The target is a Mce-associated membrane protein from Mycobacteriaceae, or possibly one domain of it: MTIDSIDDTELVEVTADPETRSRKPWRWVAVVASAAAIGGGVFGFHEYSSVADELAALRRAESDRDAAAKLAKDYALKSLTYSFEDPDAFFRSVEGGVSQALKDKYVNATDILKGVMLQAQVTSTGEVLATDAVVQPGQVYQVVVSAAQTTRNLQNPKPRVSLILLQITVNKVGDGWQVSDIGPKTGR

The starting design is a 67-residue minibinder with three helices: MEEEEEEELFQELLEYLEEIAKKDEDFSIYYMMVQNLALNGYIDPKLFLKFFKEFEKLMEKYEEEKE

Predicted complex (target, then binder):
Amino acid sequence: MTIDSIDDTELVEVTADPETRSRKPWRWVAVVASAAAIGGGVFGFHEYSSVADELAALRRAESDRDAAAKLAKDYALKSLTYSFEDPDAFFRSVEGGVSQALKDKYVNATDILKGVMLQAQVTSTGEVLATDAVVQPGQVYQVVVSAAQTTRNLQNPKPRVSLILLQITVNKVGDGWQVSDIGPKTGR
Amino acid sequence: MEEEEEEELFQELLEYLEEIAKKDEDFSIYYMMVQNLALNGYIDPKLFLKFFKEFEKLMEKYEEEKE
């Protein structure tokens, strides 16, 4: 027994556990509350300055989100507006105010899409029903646009209405706004 | 019965287009307009397949340039 745990029993550390001081919990609570009050005061001063900066950033983000949603709505209407009678008006419209990558996508598609419009003799108009803009890192906004597309052609002048979901990427570049991408969400 | 066959063909084309659009983001804007015209019946399915084959040839040429 001598090599036993007298040293382990000297683990008075175990029996001197500070948690056993809970016999006087209100004194311990007062000590903790005092430390929390001091830390809270210092933390509150820094948080006030930090909260003011954060609030200003949130207000700028809200204003930018609304601007992005409006731009995406306007661009969705352009993308849904075309006529076989003047196909070039469509391409001029969708190529304005866009990133070079998006412009290149439309330039590459021009001959094929113009040919389709002319052969189908189709006209299209759109009406935006709803937008939902979500901010992304780097002053980028993803905007989901719900729209009604109305189409007809010379052989079938009775209009057809399709519900369309679009996803439009908008970003702020300097003082300007730019559409950088558009694509379908499956709308059936 | 002929109406049902055309609807089935359109459904098969729709599924095929969705698979292609998932694989290549550059294709999505082409399919956005052309698919909608096909779904509204302004392009018959055979003509639509012809246009799609022309797209594939264009994209093969584009990929060769990227190599």
């Amino acid at each position: 027994m001598t090599i036993d745990s007298i040293d382990d029993t000297e683990l008075v550390e175990v029996t001197a556990d500070p948690e056993t001081r809970s016999r006087k919990p209100w004194r311990w609570v007062a000590v903790v509350a005092s430390a929390a009050a001091i830390g809270g005061g210092v933390f509150g001063f820094h948080e006030y300055s930090s909260v003011a900066d954060e609030l200003a950033a949130l207000r700028r983000a809200e204003s930018d989100r609304d601007a992005a949603a409006k731009l995406a709505k306007d661009y969705a209407l352009k993308s849904l507006t075309y006529s076989f009678e003047d196909p070039d008006a469509f391409f001029r419209s969708v190529e304005g105010g866009v990133s070079q990558a998006l412009k290149d996508k439309y330039v590459n598609a021009t001959d094929i899409l113009k040919g389709v419009m002319l052969q189908a003799q189709v006209t299209s108009t759109g009406e935006v029903l709803a937008t939902d803009a979500v901010v992304q890192p780097g002053q980028v906004y993803q905007v989901v646009v719900s729209a009604a597309q109305t189409t007809r052609n010379l052989q079938n002048p009775k209009p057809r209405v399709s519900l369309i979901l679009l996803q439009i990427t908008v970003n702020k570049v300097g003082d300007g706004w730019q559409v950088s991408d558009i694509g379908p969400k499956t709308g059936r | 019965m002929e109406e049902e066959e055309e609807e089935e063909l359109f459904q098969e084309l729709l599924e095929y287009l969705e698979e292609i659009a998932k694989k290549d983001e550059d294709f999505s804007i082409y399919y956005m307009m052309v698919q909608n015209l096909a779904l509204n019946g302004y392009i018959d399915p055979k003509l639509f397949l012809k246009f799609f084959k022309e797209f594939e040839k264009l994209m093969e040429k584009y990929e060769e340039e990227k190599e």

Binder helix 2 lies between a helical stretch of the target, K105 to M117, and strands bearing Q149, T151 and I182. The following loop reaches target V122 and T151, while helix 3 covers target I112 and V116. All structures and binding outcomes here are computed, not measured.

Trial 1 is E18I+Y30R. Binder E18 has no steady target contact, and Y30 rests on target A109. Could these mutations weaken the interaction?

Result: Yes, they are predicted to weaken it. No reliable bound arrangement emerges. Arginine may suit this nonpolar patch poorly, though E18I could also contribute.

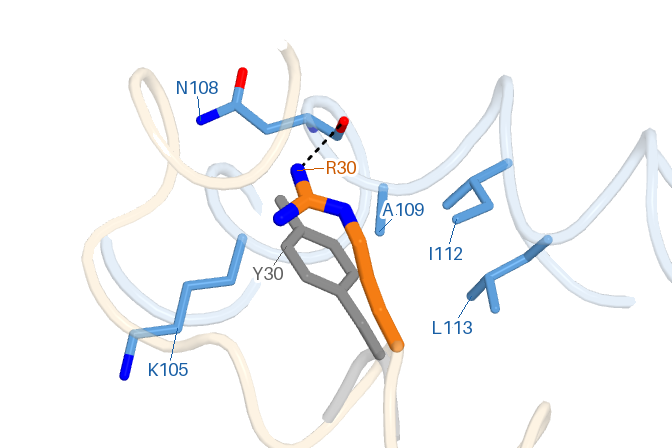
Y30R near target A109, I112 and L113, with the old side chain gray, the new one orange and target residues blue. Throughout, dashed lines are the polar contacts of just the one model drawn; the text counts only contacts that most of the models share.

Trial 2 is Q11D+I29D+N40W+Y42N. Binder Q11 makes no lasting contact, I29 lies against target K105 and Y106, N40 hydrogen-bonds to R160 and S162, and Y42 touches V122 and T151 through N153. What is your best estimate: stronger, weaker or preserved binding?

Result: Much weaker, by this prediction. Again the binder finds no convincing placement. Disturbing three contact residues at once probably removes too much packing and hydrogen bonding.

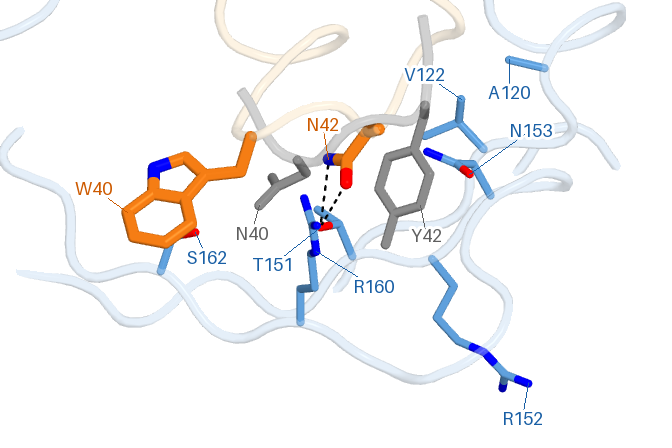
Y42N and N40W near target V122, T151, R160 and S162.

Trial 3 is Q11F+L14K+S28R+F55H. Binder Q11 and L14 lack steady contacts, S28 grazes target P184, and F55 meets I112. Does this variant at least equal the parent sequence, the best design so far?

Result: Yes, it roughly matches it in predicted binding, but is not adopted. Binder R28 and D26 form salt bridges with target D181 and K105, respectively, and H55 still meets I112. Exposed charge pairs may add little, or other mutations may offset them.

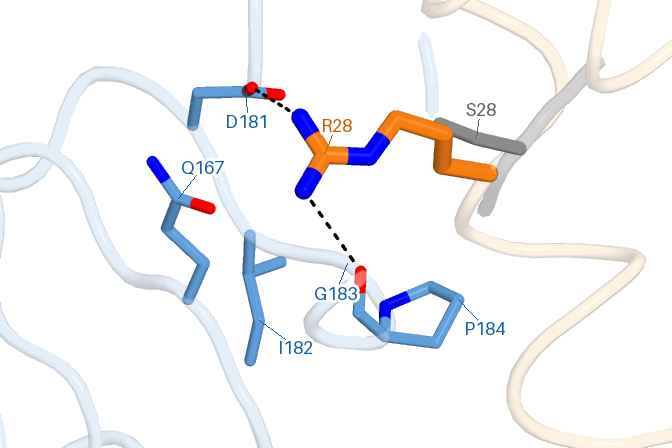
S28R near target D181, G183 and P184.

Trial 4 is E25S. Binder E25, in helix 2, only brushes target K105. Should you expect binding to stay intact or change?

Result: It is predicted to change for the better, and E25S is carried forward. The backbone of S25 hydrogen-bonds to K105, and binder L58 reaches target I112. A smaller side chain may let the helix settle closer.

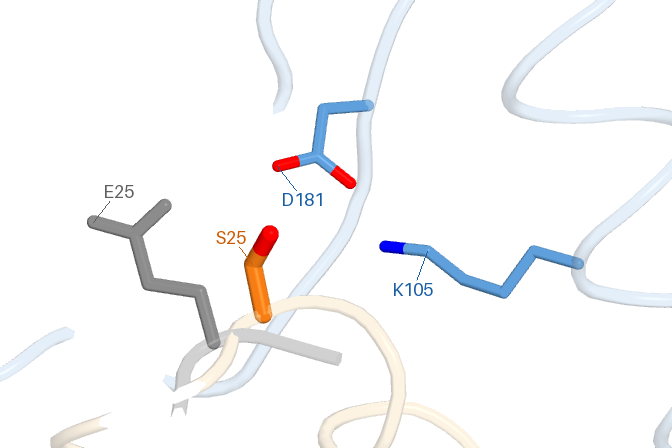
E25S near target K105 and D181.

Trial 5 is E19P+S28E. Binder E19 has no stable contact, while S28 now hydrogen-bonds to the backbone of target I182. Does the variant gain or lose affinity?

Result: It loses predicted affinity. E28 leans on target P184 without that bond. Proline could disrupt helix 1, or glutamate could be unwelcome near acidic target D181.

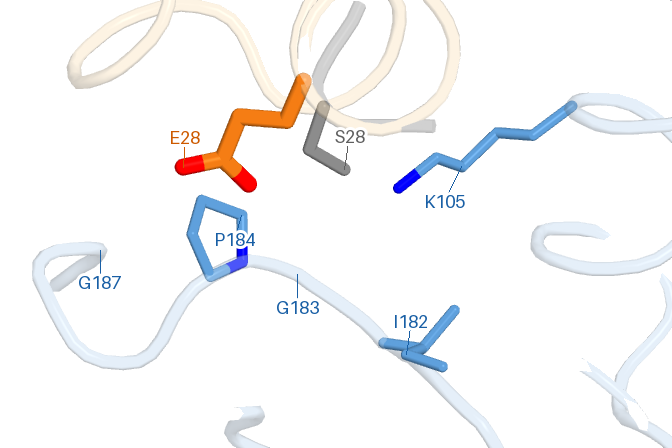
S28E near target I182, G183 and P184.

Trial 6 is L58F. Binder L58, in helix 3, touches target I112. Would this mutation be worth keeping?

Result: Yes, modelled binding improves, and it joins the parent sequence. F58 spreads across target N108, A109 and I112, while binder K50 gains a hydrogen bond to Q119. The broad ring probably covers this helical surface more fully than leucine.

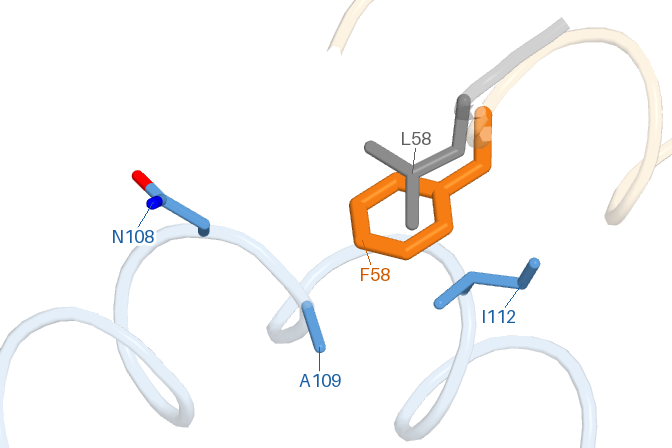
L58F near target N108, A109 and I112.

Trial 7 is K22E. Binder K22, in helix 1, sits against target T186. Could reversing its charge weaken the interaction?

Result: Yes, the prediction is weaker binding. E22 keeps the contact and adds a hydrogen bond to T186, while binder V34 leaves target V116. These contacts do not clearly explain the decline.

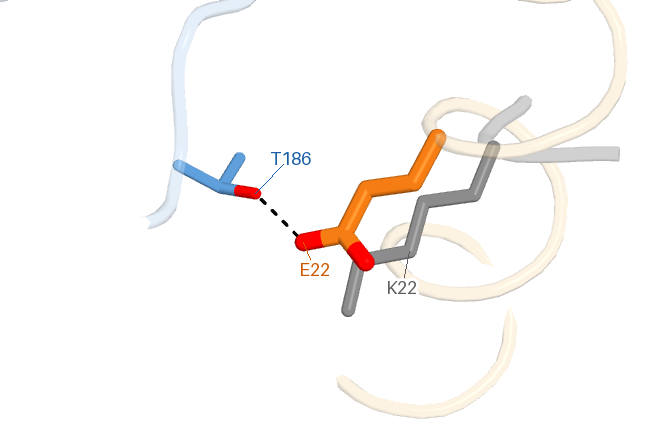
K22E beside target T186.

Trial 8 is K22E+S28A+L37A+Y42F. Binder K22 touches target T186, S28 bonds to the I182 backbone, L37 rests on V122, and Y42 bonds to the T151 backbone. Would you estimate that binding strengthens, weakens or holds?

Result: It weakens greatly, by this computed estimate. E22 bonds to T186, but both alanines barely reach the target, and F42 keeps ring contacts without the hydrogen bond. Lost packing and lost bonding could both contribute.

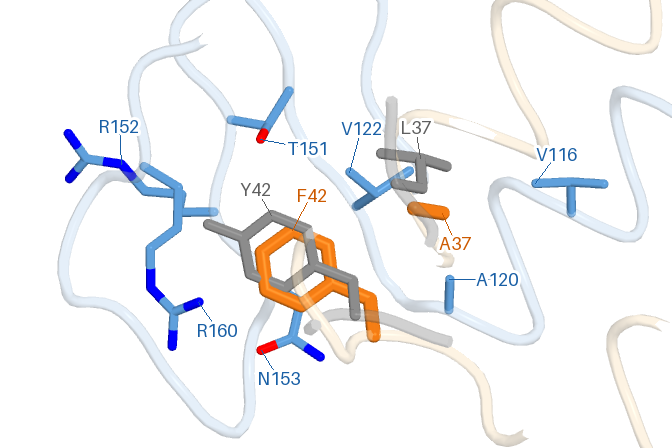
Y42F and L37A near target A120, V122 and T151.

Trial 9 is L37A alone, replacing the helix 2 leucine that meets target V122. Is this variant at least as good as the parent sequence?

Result: No, its predicted binding falls far short. A37 loses V122 and only skims target V116, and binder S25 and N36 each lose a hydrogen bond. Alanine likely leaves a hydrophobic gap, which alone could account for the drop in trial 8.

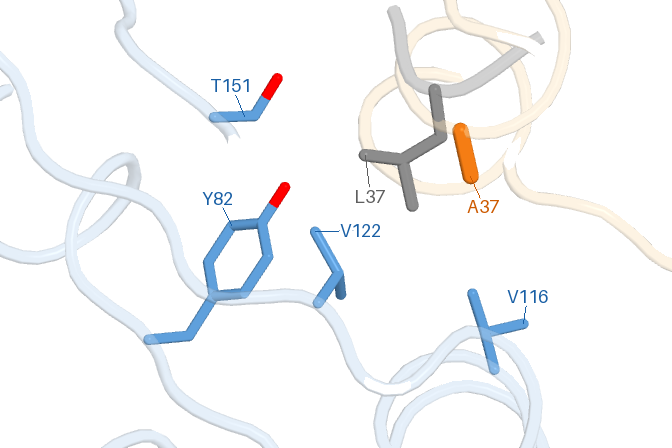
L37A near target Y82, V116 and V122.

Trial 10 is S28P+F51P+F55W+F58M. Binder S28 bonds to target I182, and the three phenylalanines line the target surface from N108 to Q119. Will these mutations leave binding intact or change it?

Result: They change it much for the worse in the prediction. The binder shifts, P28 touches target P184, and positions 51, 55 and 58 all lose steady contact. Prolines, lacking a backbone NH, may distort both helices, though no mutation is isolated.

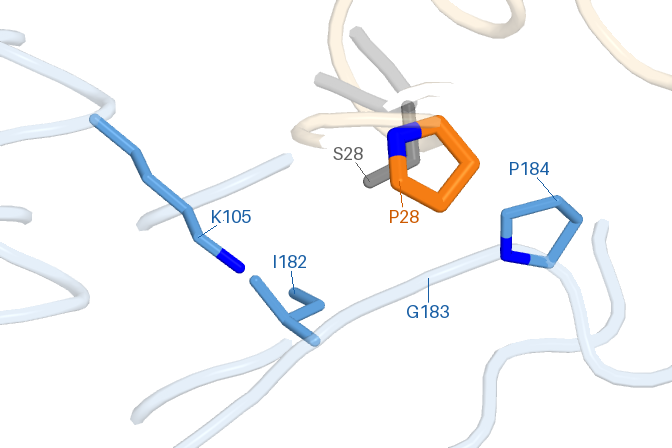
S28P near target I182, G183 and P184.

Trial 11 is K22E+S28A+N36S+K57E. Binder K22 meets target T186, S28 bonds to I182, N36 bonds to Q149 and S162, and K57 has no steady partner. Is affinity gained or lost?

Result: Predicted affinity is gained, and all four mutations are kept. E22 stays on T186, A28 makes only glancing contacts, S36 retains the Q149 bond, and E57 remains unengaged. Binder D26 pairs with target K105, and Y62 reaches N108. Smaller side chains may seat helix 2 better, but credit belongs to the group, especially as K22E fared worse alone.

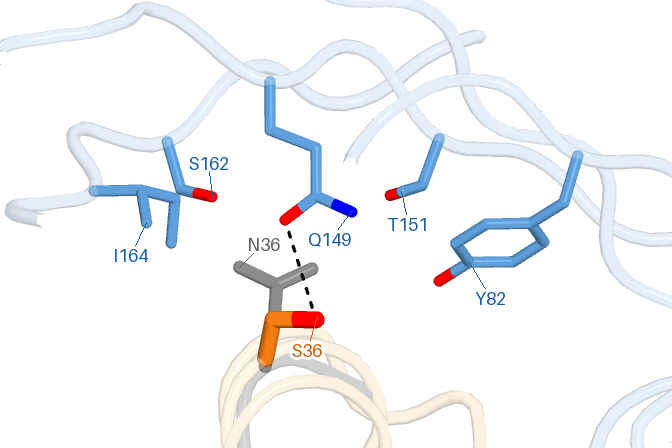
N36S near target Q149, T151 and S162.

Trial 12 is Y30I+L47Q. Binder Y30 now lies on target I112 and L113, and L47 on Q119. Is this pair worth adopting?

Result: Yes, computed binding improves, and both enter the parent sequence. I30 rests on I112, Q47 stays on Q119, and the backbone of binder Y42 gains a bond to Q119. Compact isoleucine may fit the nonpolar patch, and glutamine its polar edge, but their effects cannot be separated.

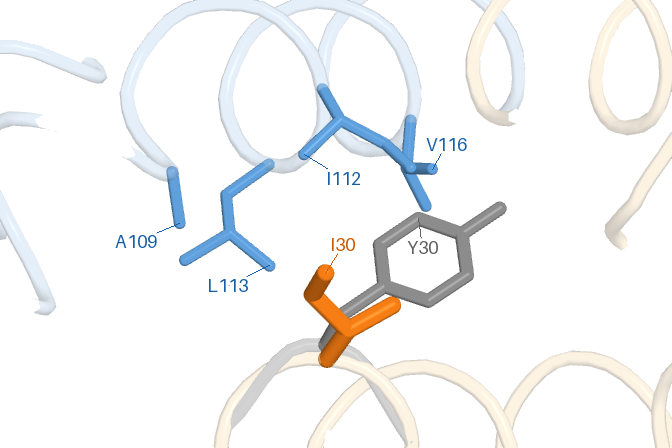
Y30I near target A109, I112 and L113.

Trial 13 is L17M. Binder L17, in helix 1, has no steady contact with the target. Could methionine here weaken the interaction?

Result: Yes, it is predicted to weaken it sharply. M17 also makes no steady contact, yet binder N40 loses a bond to target T151 and I29 leaves A109. Altered packing within the binder is a possible cause, though the contacts do not establish it.

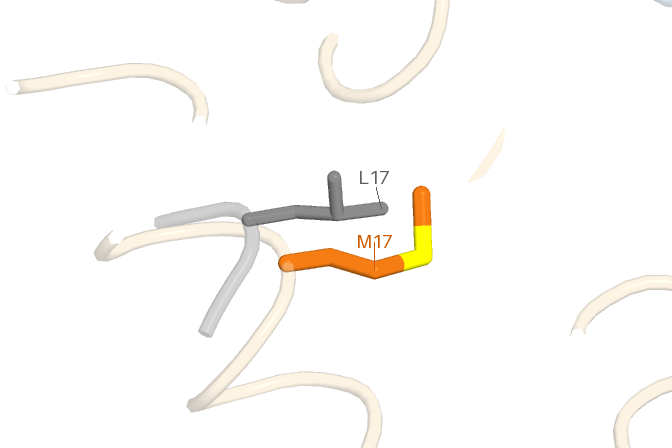
L17M, with no target residue close enough to draw.

Trial 14 is E64A. Binder E64, late in helix 3, likewise lacks a steady target partner. By your estimate, does alanine strengthen, weaken or preserve binding?

Result: It preserves it, by this prediction, and the parent sequence stays unchanged. A64 makes no steady contact either, so this position probably matters little to the interface.

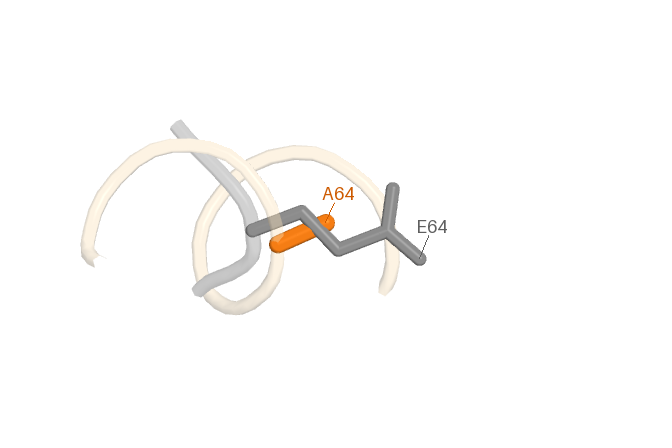
E64A, with no target residue near enough to show.

Trial 15 is E22I+Y42F. Binder E22 hydrogen-bonds to target T186, while Y42 bonds to T151 and Q119 and touches V122, R152, N153 and N156. Does this variant measure up to the parent sequence?

Result: No, it falls far below it in modelled binding. I22 scarcely touches T186. F42 stays against T151 through N153 but loses both bonds, and nearby binder D44 leaves Q119. The missing hydroxyl may unsettle the loop, although Y42F is never tested alone.

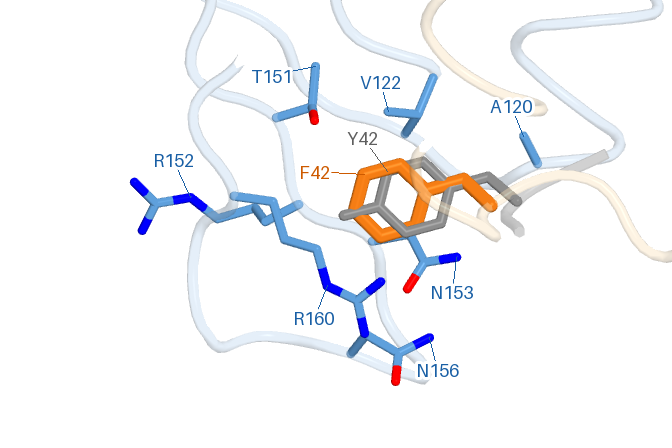
Y42F near target V122, T151, R152 and N153.

The best design comes from trial 12 and carries K22E+E25S+S28A+Y30I+N36S+L47Q+K57E+L58F. It has a confidently modelled interface and is predicted to bind far better than the start: MEEEEEEELFQELLEYLEEIAEKDSDFAIIYMMVQSLALNGYIDPKQFLKFFKEFEEFMEKYEEEKE

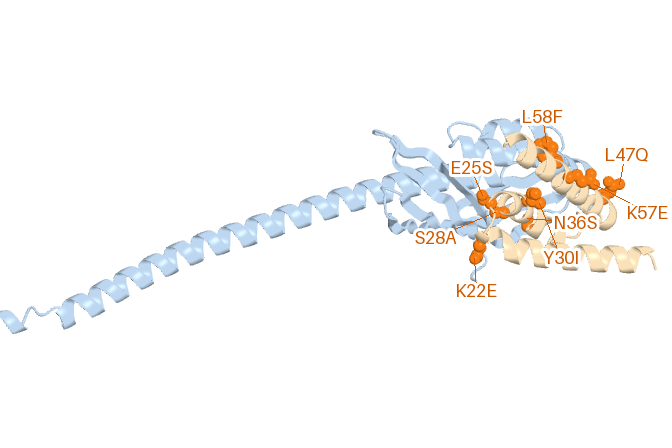
The final complex, with the target pale blue, the binder pale orange and side chains that differ from the start as orange spheres.

The predictions favor a hydrophobic center on binder helix 2: I29 against target Y106, I30 on I112, M32 on L166 and I182, M33 on Y82, F90, L113 and M117, and especially leucine at 37 on V122. They also favor aromatic rings along helix 3, with F48, F51 and F55 around target I112, and F58 and Y62 at N108.

At the edges, they favor serine at binder position 25 beside target K105 and, with less direct evidence, hydrogen-bonding residues at 36, 40 and 42 facing Q149 and T151, with tyrosine at 42. They argue against shrinking binder L37 or replacing L17 with methionine and, more tentatively, against helical prolines, charges at 29 or 30, and removing the Y42 hydroxyl. An extra hydrogen bond or salt bridge does not by itself assure better predicted binding.